# Designing a minibinder for NrdH-redoxin

The target is NrdH-redoxin from a Thorarchaeota archaeon.

Target sequence: MKATVYIAPQCPHAAKLIEFLAANGVEMEKKSILDGDNVVRELFEVSKQRAVPVAVIDGEVFVGFDRRVERRLKRKLEGTGSV

Starting binder: HEEEEEEEEEEEEEEERRTYVENAAYFMVAYFQLAIRKGASEEEIIRELKKLLDHYPDPDIIKAGIKILEKAAKEQGNSEIYKKLAEILKKRLQ

In silico complex, binder last:
Amino acid sequence: MKATVYIAPQCPHAAKLIEFLAANGVEMEKKSILDGDNVVRELFEVSKQRAVPVAVIDGEVFVGFDRRVERRLKRKLEGTGSV
Amino acid sequence: HEEEEEEEEEEEEEEERRTYVENAAYFMVAYFQLAIRKGASEEEIIRELKKLLDHYPDPDIIKAGIKILEKAAKEQGNSEIYKKLAEILKKRLQ
């Protein structure tokens, strides 16, 4: 399973999201806002908002990293093994 | 136990809102850092900030951005860049 993760420097929630995904064996392609304006446009196009972090897994978008997002991620990671 | 579930949901909704405000502020700070690296003038940054803020649902993002910049200025030694960004944000609140 592979995630695209949009991040910014020094963002604590991005760091926690990355640690969570890594602990669950999720491969990541990390895209930083500092990489360029194309990353900024991608973030808005996929998530319809302008905040980091954002993860995209199998076309499903996860904005931020709080208790609700963590539960959604856990359910997705448990439910995707059969497809 | 409907009351307990309602209280937990309210706590999670508030956590979600606070997290979003912080996360949007981190995006905004990074966006300005990118713009400065590319040679944007203060005037260009203020113009882009006005456009960005017209679309944000919560003006507390500016306040959070100032806090992030002030903390970074104390912790990282790149204080001049962070202070300049903080001044731009403070002018917007006025």
């Amino acid at each position: 399973m592979k995630a695209t993760v949009y991040i910014a420097p020094q963002c604590p929630h991005a760091a926690k999201l990355i640690e969570f995904l890594a602990a669950n064996g999720v491969e990541m392609e990390k895209k930083s806002i500092l990489d360029g304006d194309n990353v900024v446009r991608e973030l808005f196009e996929v998530s319809k908002q302008r905040a980091v972090p954002v993860a995209v897994i199998d076309g499903e978008v996860f904005v931020g990293f709080d208790r609700r997002v963590e539960r959604r991620l856990k359910r997705k990671l448990e439910g995707t093994g059969s497809v | 136990h409907e009351e307990e579930e309602e209280e937990e949901e309210e706590e999670e909704e508030e956590e979600e809102r606070r997290t979003y405000v912080e996360n949007a502020a981190y995006f905004m700070v990074a966006y300005f850092q990118l713009a400065i690296r590319k040679g944007a003038s203060e005037e260009e940054i203020i113009r882009e900030l006005k456009k960005l803020l017209d679309h944000y649902p919560d003006p507390d993002i500016i306040k959070a951005g100032i806090k992030i910049l002030e903390k970074a200025a104390k912790e990282q030694g790149n204080s001049e860049i962070y202070k300049k960004l903080a001044e731009i944000l403070k002018k917007r609140l006025q």

Every structure and outcome here comes from computation, and none has been measured in an assay.

## Round 1: F27Y

Is it true that F27Y would leave binding unaffected? Yes, essentially, in the prediction. F27, on the binder's first helix, nestles among the target's I33, V40, L43, R50, A51 and V52. Tyrosine keeps the ring, loses touch with V40 and adds a hydrogen bond to R50, apparently an even trade. The starting design remains the current lead.

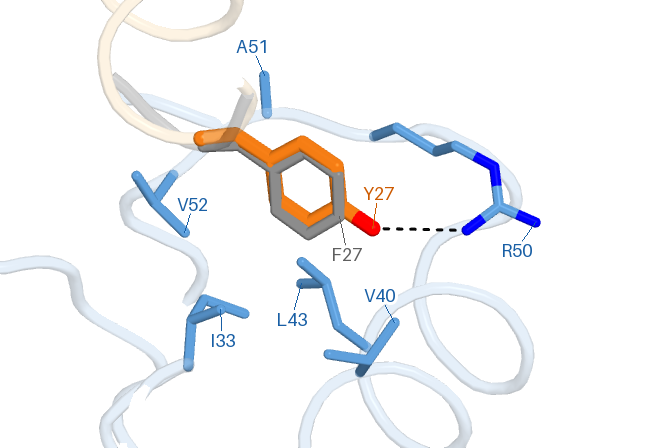
F27Y amid target I33, V40, L43 and R50 to V52, with the old side chain gray, the new one orange and target residues blue. Each close-up shows one of several predicted models, with close polar atoms joined by dashes; the description keeps to bonds found in a majority of the models.

## Round 2: N23A and Y26H

Are N23A and Y26H likely to reinforce the interaction? Yes, the prediction improves, and this becomes the current lead. On the first helix, alanine gives up N23's packing against target H13 and V52 but keeps the backbone hydrogen bond to V52. Histidine touches only target C11, where Y26 also reached Q10 and P12.

Meanwhile, binder T19 gains contact with target G64 and a hydrogen bond to D66. Smaller side chains may let the helix settle differently, though neither swap can claim the credit alone.

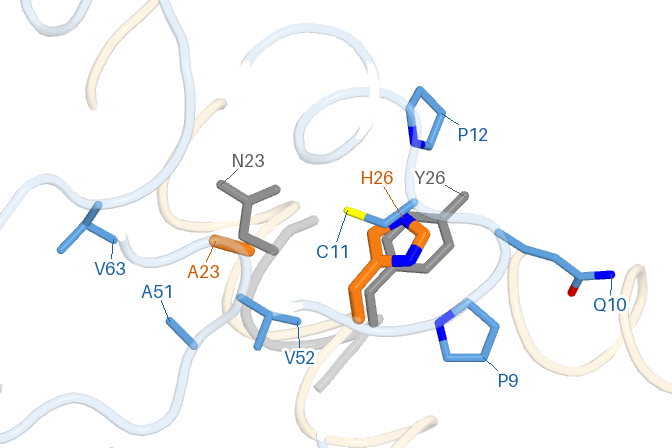
N23A and Y26H beside target P9 to P12, A51, V52 and V63.

## Round 3: F27K

Is there any binding benefit from F27K? None: it is a severe predicted liability. The ring's contacts give way to a complex that cannot be modelled with confidence. A flexible, charged lysine probably suits this largely hydrophobic pocket poorly, and F27 stays.

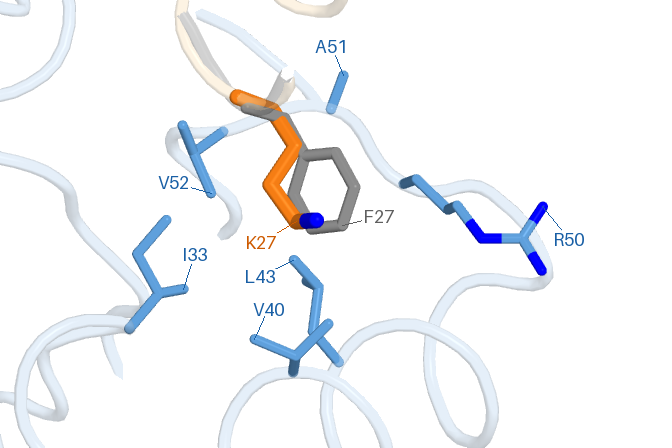
F27K with target I33, V40, L43 and R50 to V52.

## Round 4: E75H

What's the likely effect of E75H? No real change in predicted binding. Position 75 lies on the binder's third helix, where neither glutamate nor histidine engages the target consistently. Binder R37 picks up contact with target L34, but the current lead stands.

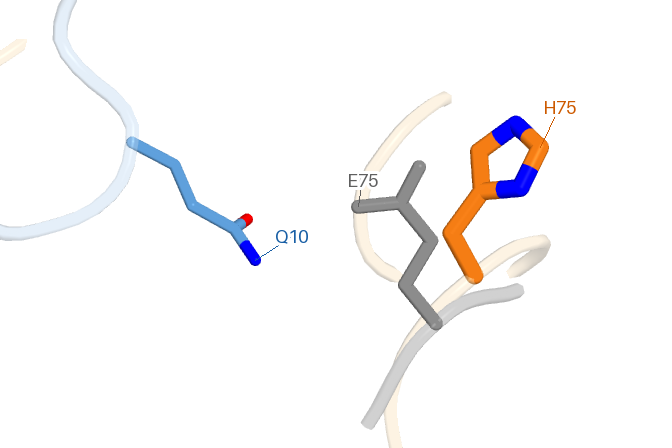
E75H with target Q10.

## Round 5: E15D and A30Y

Would E15D and A30Y leave binding unaffected? No, predicted binding drops sharply, and both are discarded. On the first helix, E15 lies against target D66 and R67, with a salt bridge to R67 and a hydrogen bond to its backbone. The shorter aspartate keeps only the salt bridge.

A30 touches target I33, while tyrosine also reaches A8 and L34 and hydrogen-bonds to the P9 backbone. Yet binder R37 loses its hydrogen bond to the backbone of target L34. The shortened acid, the bulky ring or both could be responsible.

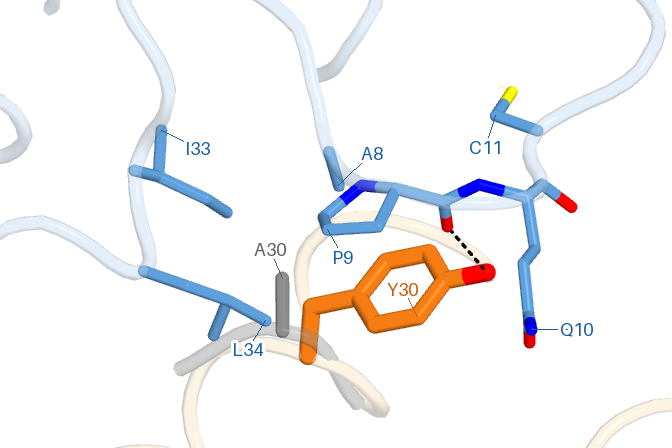
A30Y among target A8 to C11, I33 and L34.

## Round 6: E75L

Is E75L likely to strengthen the interaction? No, the prediction leaves it as is. Glutamate has no lasting contact here and leucine only grazes target Q10, probably burying too little surface to matter. The swap is not kept.

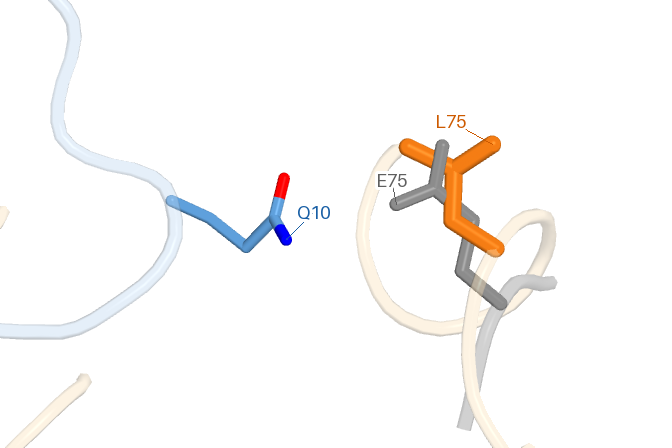
E75L near target Q10.

## Round 7: A23F and E75N

Does binding gain anything from A23F and E75N? No, they are a predicted liability and are dropped. Phenylalanine keeps the backbone bond to target V52 and adds contact with H13, G64 and F65. Asparagine at 75, like glutamate, stays clear of the target.

Binder Y20 gains contacts, but E12 and E15 lose their packing against target R68 and D66, respectively. The large ring may shift the helix, although this pair does not isolate it. More contacts need not mean a better fit.

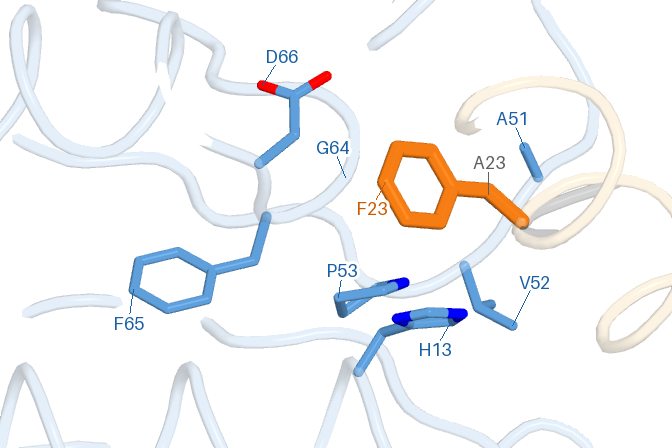
A23F with target H13, A51 to P53 and G64 to D66.

## Round 8: K38R

What should we expect from K38R? Likely no real change in binding. This first-helix lysine forms a salt bridge with target D37, which arginine preserves while adding some packing. Either positive side chain seems to serve, and K38 stays.

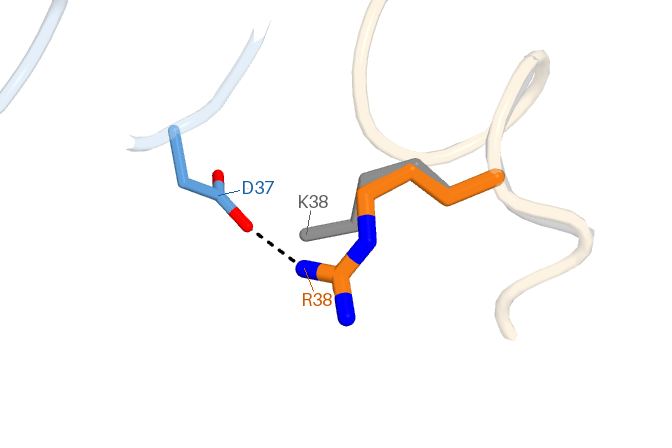
K38R beside target D37.

## Round 9: E13R and H26Y

Is it true that E13R and H26Y would leave binding unchanged? Yes, essentially, as modelled, so the current lead holds. Position 13, on the first helix, only brushes target R68 with either charge. Tyrosine at 26 keeps the contact with target C11 and regains P12, while binder E22 hydrogen-bonds to target H13. This hints that histidine is not essential to round 2's gain, though E13R clouds the comparison.

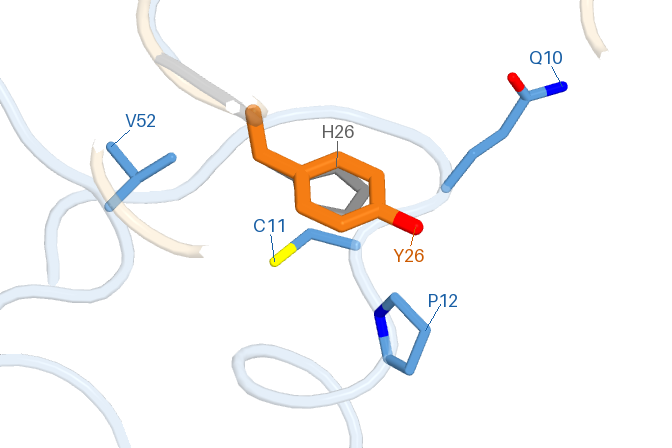
H26Y with target Q10, C11, P12 and V52.

## Round 10: E13T and E15K

Are E13T and E15K likely to reinforce the interaction? No, they likely undermine it, and neither is kept. Threonine loses the faint contact with target R68. Lysine replaces E15's salt bridge and backbone hydrogen bond to target R67 with a meeting of two positive charges. Binder E12 also loses its salt bridge to target R71. Charge reversal at 15 is a plausible cause, though not tested alone.

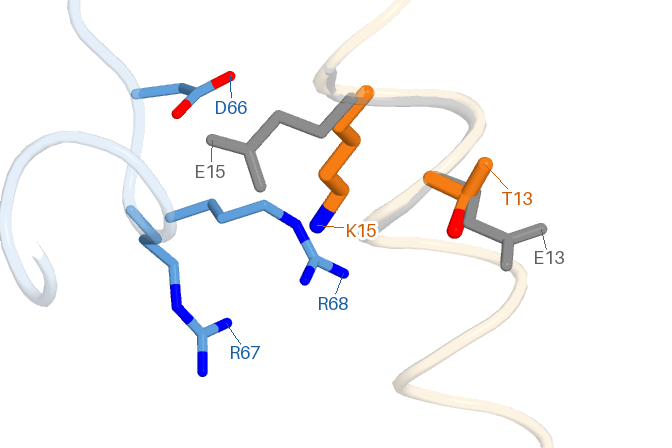
E15K and E13T with target D66, R67 and R68.

## Round 11: A24V

Is there any benefit from A24V? No predicted benefit, and no harm. On the first helix, both alanine and valine merely skim target R50 and A51, so the added bulk seems to find little to grip. A24 stays.

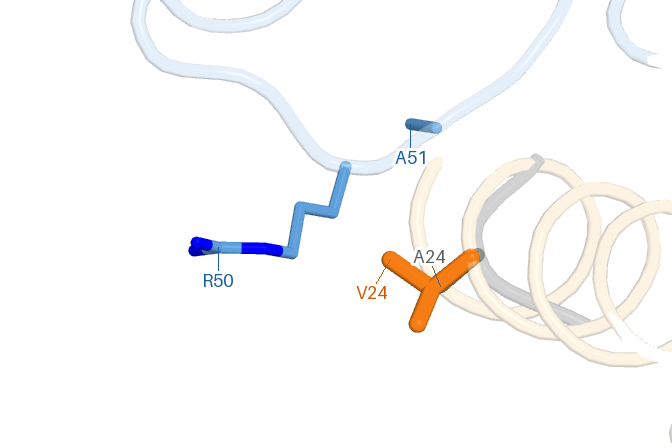
A24V near target R50 and A51.

## Round 12: E16R and Q33S

What's the likely effect of E16R and Q33S? Likely a loss in binding, so both first-helix swaps are dropped. E16 forms a salt bridge with target R68. Arginine rests against D66 and R68 but brings a like charge to the latter. Serine loses Q33's light contact with target P9 and L34.

Binder E15 also loses its hydrogen bond to the backbone of target R67. Disturbing the charge pairing probably costs more than trimming Q33, but the two cannot be separated here.

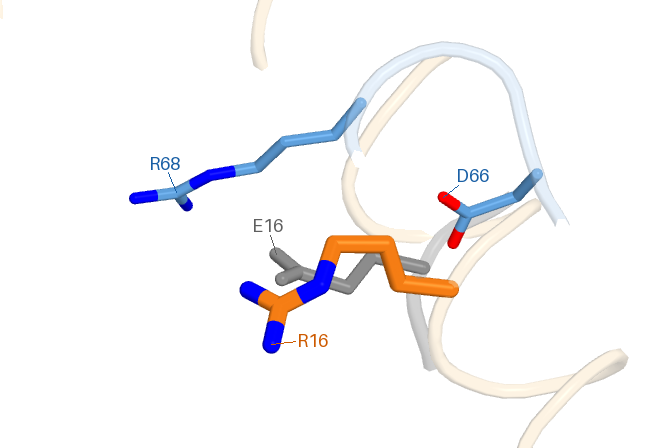
E16R beside target D66 and R68.

## Round 13: Y56D

Would Y56D leave binding unaffected? No, predicted binding rises, making this the current lead. Y56, in a binder loop, lies against target R50 and hydrogen-bonds to its backbone. Aspartate makes no consistent contact, and neighboring H55 also lets go of R50.

Binder R37 gains contact with target L34, but that also happens in rounds with no improvement. The contacts do not explain this gain.

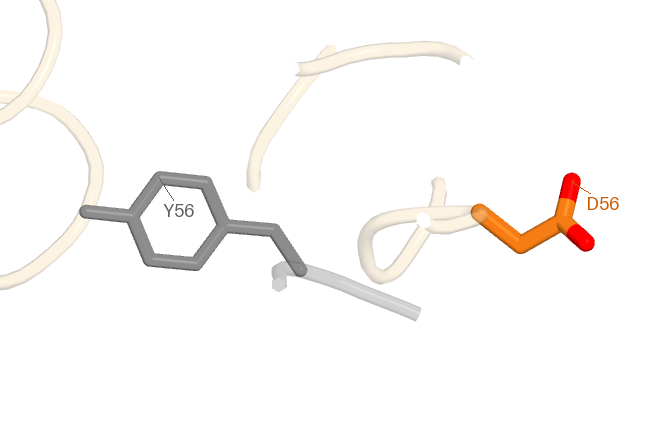
Y56D, with the old binder laid onto the new pose and no target residue close enough to draw.

## Round 14: F27Y

With D56 in place, is F27Y likely to reinforce the interaction? No, the prediction is about the same. Tyrosine again trades contact with target V40 for a hydrogen bond to R50 and keeps the rest of the pocket. The current lead retains F27.

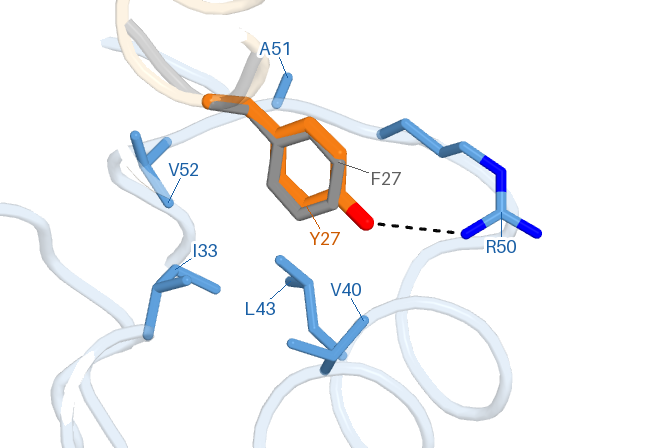
F27Y amid target I33, V40, L43 and R50 to V52.

## Round 15: F27Y and E75Q

Is there any benefit from combining F27Y with E75Q? Neither benefit nor harm is predicted, and neither swap is kept. Tyrosine makes the same exchange in the pocket, while glutamine, like glutamate in this design, just grazes target Q10. Position 75 again looks peripheral.

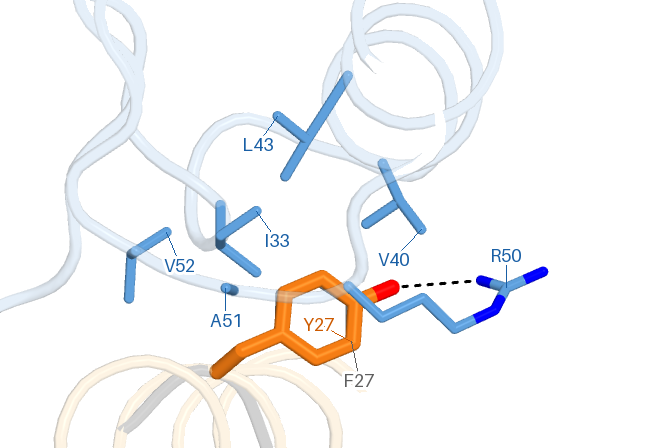
F27Y with target I33, V40, L43 and R50 to V52.

## Round 16: F27I

What's the likely effect of F27I? A large loss in predicted binding, so F27 stays. No reliable arrangement of the complex emerges. Isoleucine is hydrophobic, but it is shorter and branches near the backbone, so it probably cannot span the pocket from target I33 to V52 as a flat ring does.

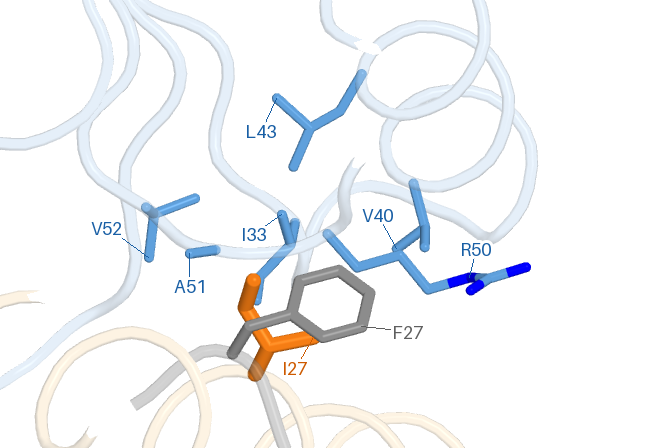
F27I with target I33, V40, L43 and R50 to V52.

## Round 17: E15Y

Is it true that E15Y would leave binding unaffected? No, binding is predicted to drop, and E15 stays. Glutamate touches target D66 and forms a salt bridge with R67, whereas tyrosine holds neither. Binder E22 also loses contact with target H13. This lone swap supports the inference that reaching R67 with an acid is worthwhile, even beside the negative D66.

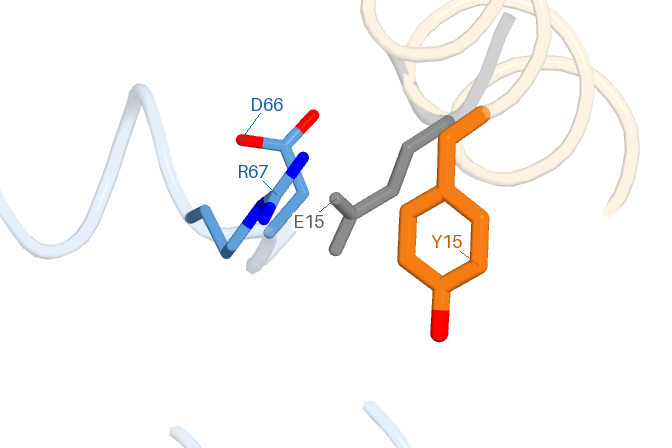
E15Y with target D66 and R67.

## Round 18: F27Q

Is F27Q likely to reinforce the interaction? No, it likely undermines it badly, and it is discarded. As with lysine and isoleucine, the binder cannot be placed with confidence. A polar amide seems a poor substitute for a broad ring against target I33, V40 and L43.

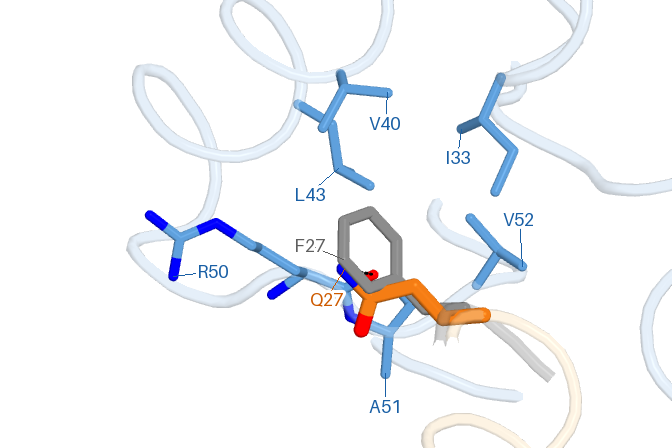
F27Q with target I33, V40, L43 and R50 to V52.

## Round 19: E16D and L34A

Does binding benefit from E16D and L34A? No, they are a heavy predicted liability, and neither is kept. Aspartate retains the salt bridge to target R68 but sits near the like-charged D66. The binder's L34, on the first helix, covers the target's L34, G36 and D37, while alanine reaches only the target's L34. Lost packing, added repulsion or both may explain the fall.

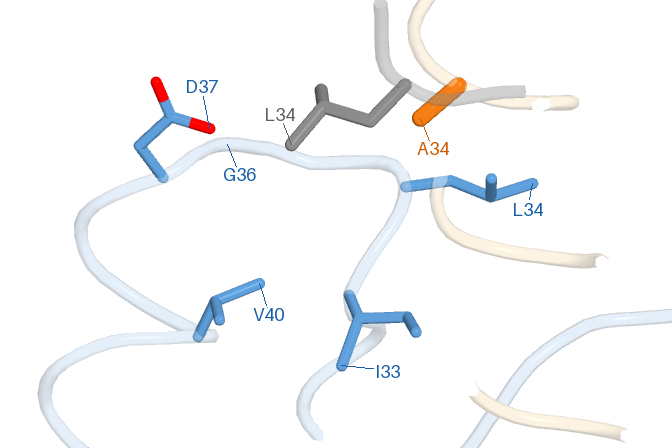
Binder L34A with target I33, L34, G36, D37 and V40.

## The final design

The best design overall carries N23A, Y26H and Y56D. It is predicted to bind better than the starting design, and its interface is modelled with confidence.

Final binder: HEEEEEEEEEEEEEEERRTYVEAAAHFMVAYFQLAIRKGASEEEIIRELKKLLDHDPDPDIIKAGIKILEKAAKEQGNSEIYKKLAEILKKRLQ

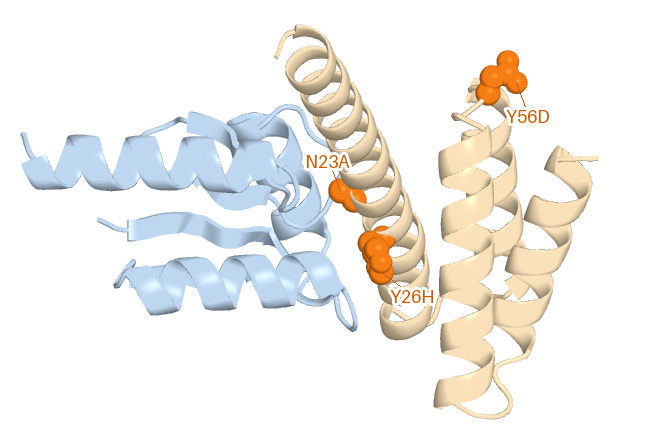
The final complex, with the target pale blue, the binder pale orange and the side chains that differ from the start as orange spheres.

## What this target wants

The predictions favor an interface carried by the binder's first helix and anchored by an aromatic ring at 27, in the pocket of target I33, V40, L43 and R50 to V52. Phenylalanine and tyrosine both serve, while lysine, isoleucine and glutamine are strongly disfavored.

Toward one end of the helix, they favor glutamates at 12, 15 and 16 facing target R67, R68 and R71, with the most direct evidence at 15. Toward the other, lysine or arginine at 38 pairs with target D37. Between them, the best design has T19 hydrogen-bonding to target D66, alanines at 23 and 30, and leucine at 34. Enlarging those alanines, trimming that leucine, and shortening or reversing the acids at 15 and 16 all look best avoided, though each was tried only alongside another swap.

Position 26 appears to accept histidine or tyrosine, and positions 24 and 75 tolerate the swaps tried without gaining from them. At 56, the predictions prefer aspartate to tyrosine, even though it makes no lasting contact with the target.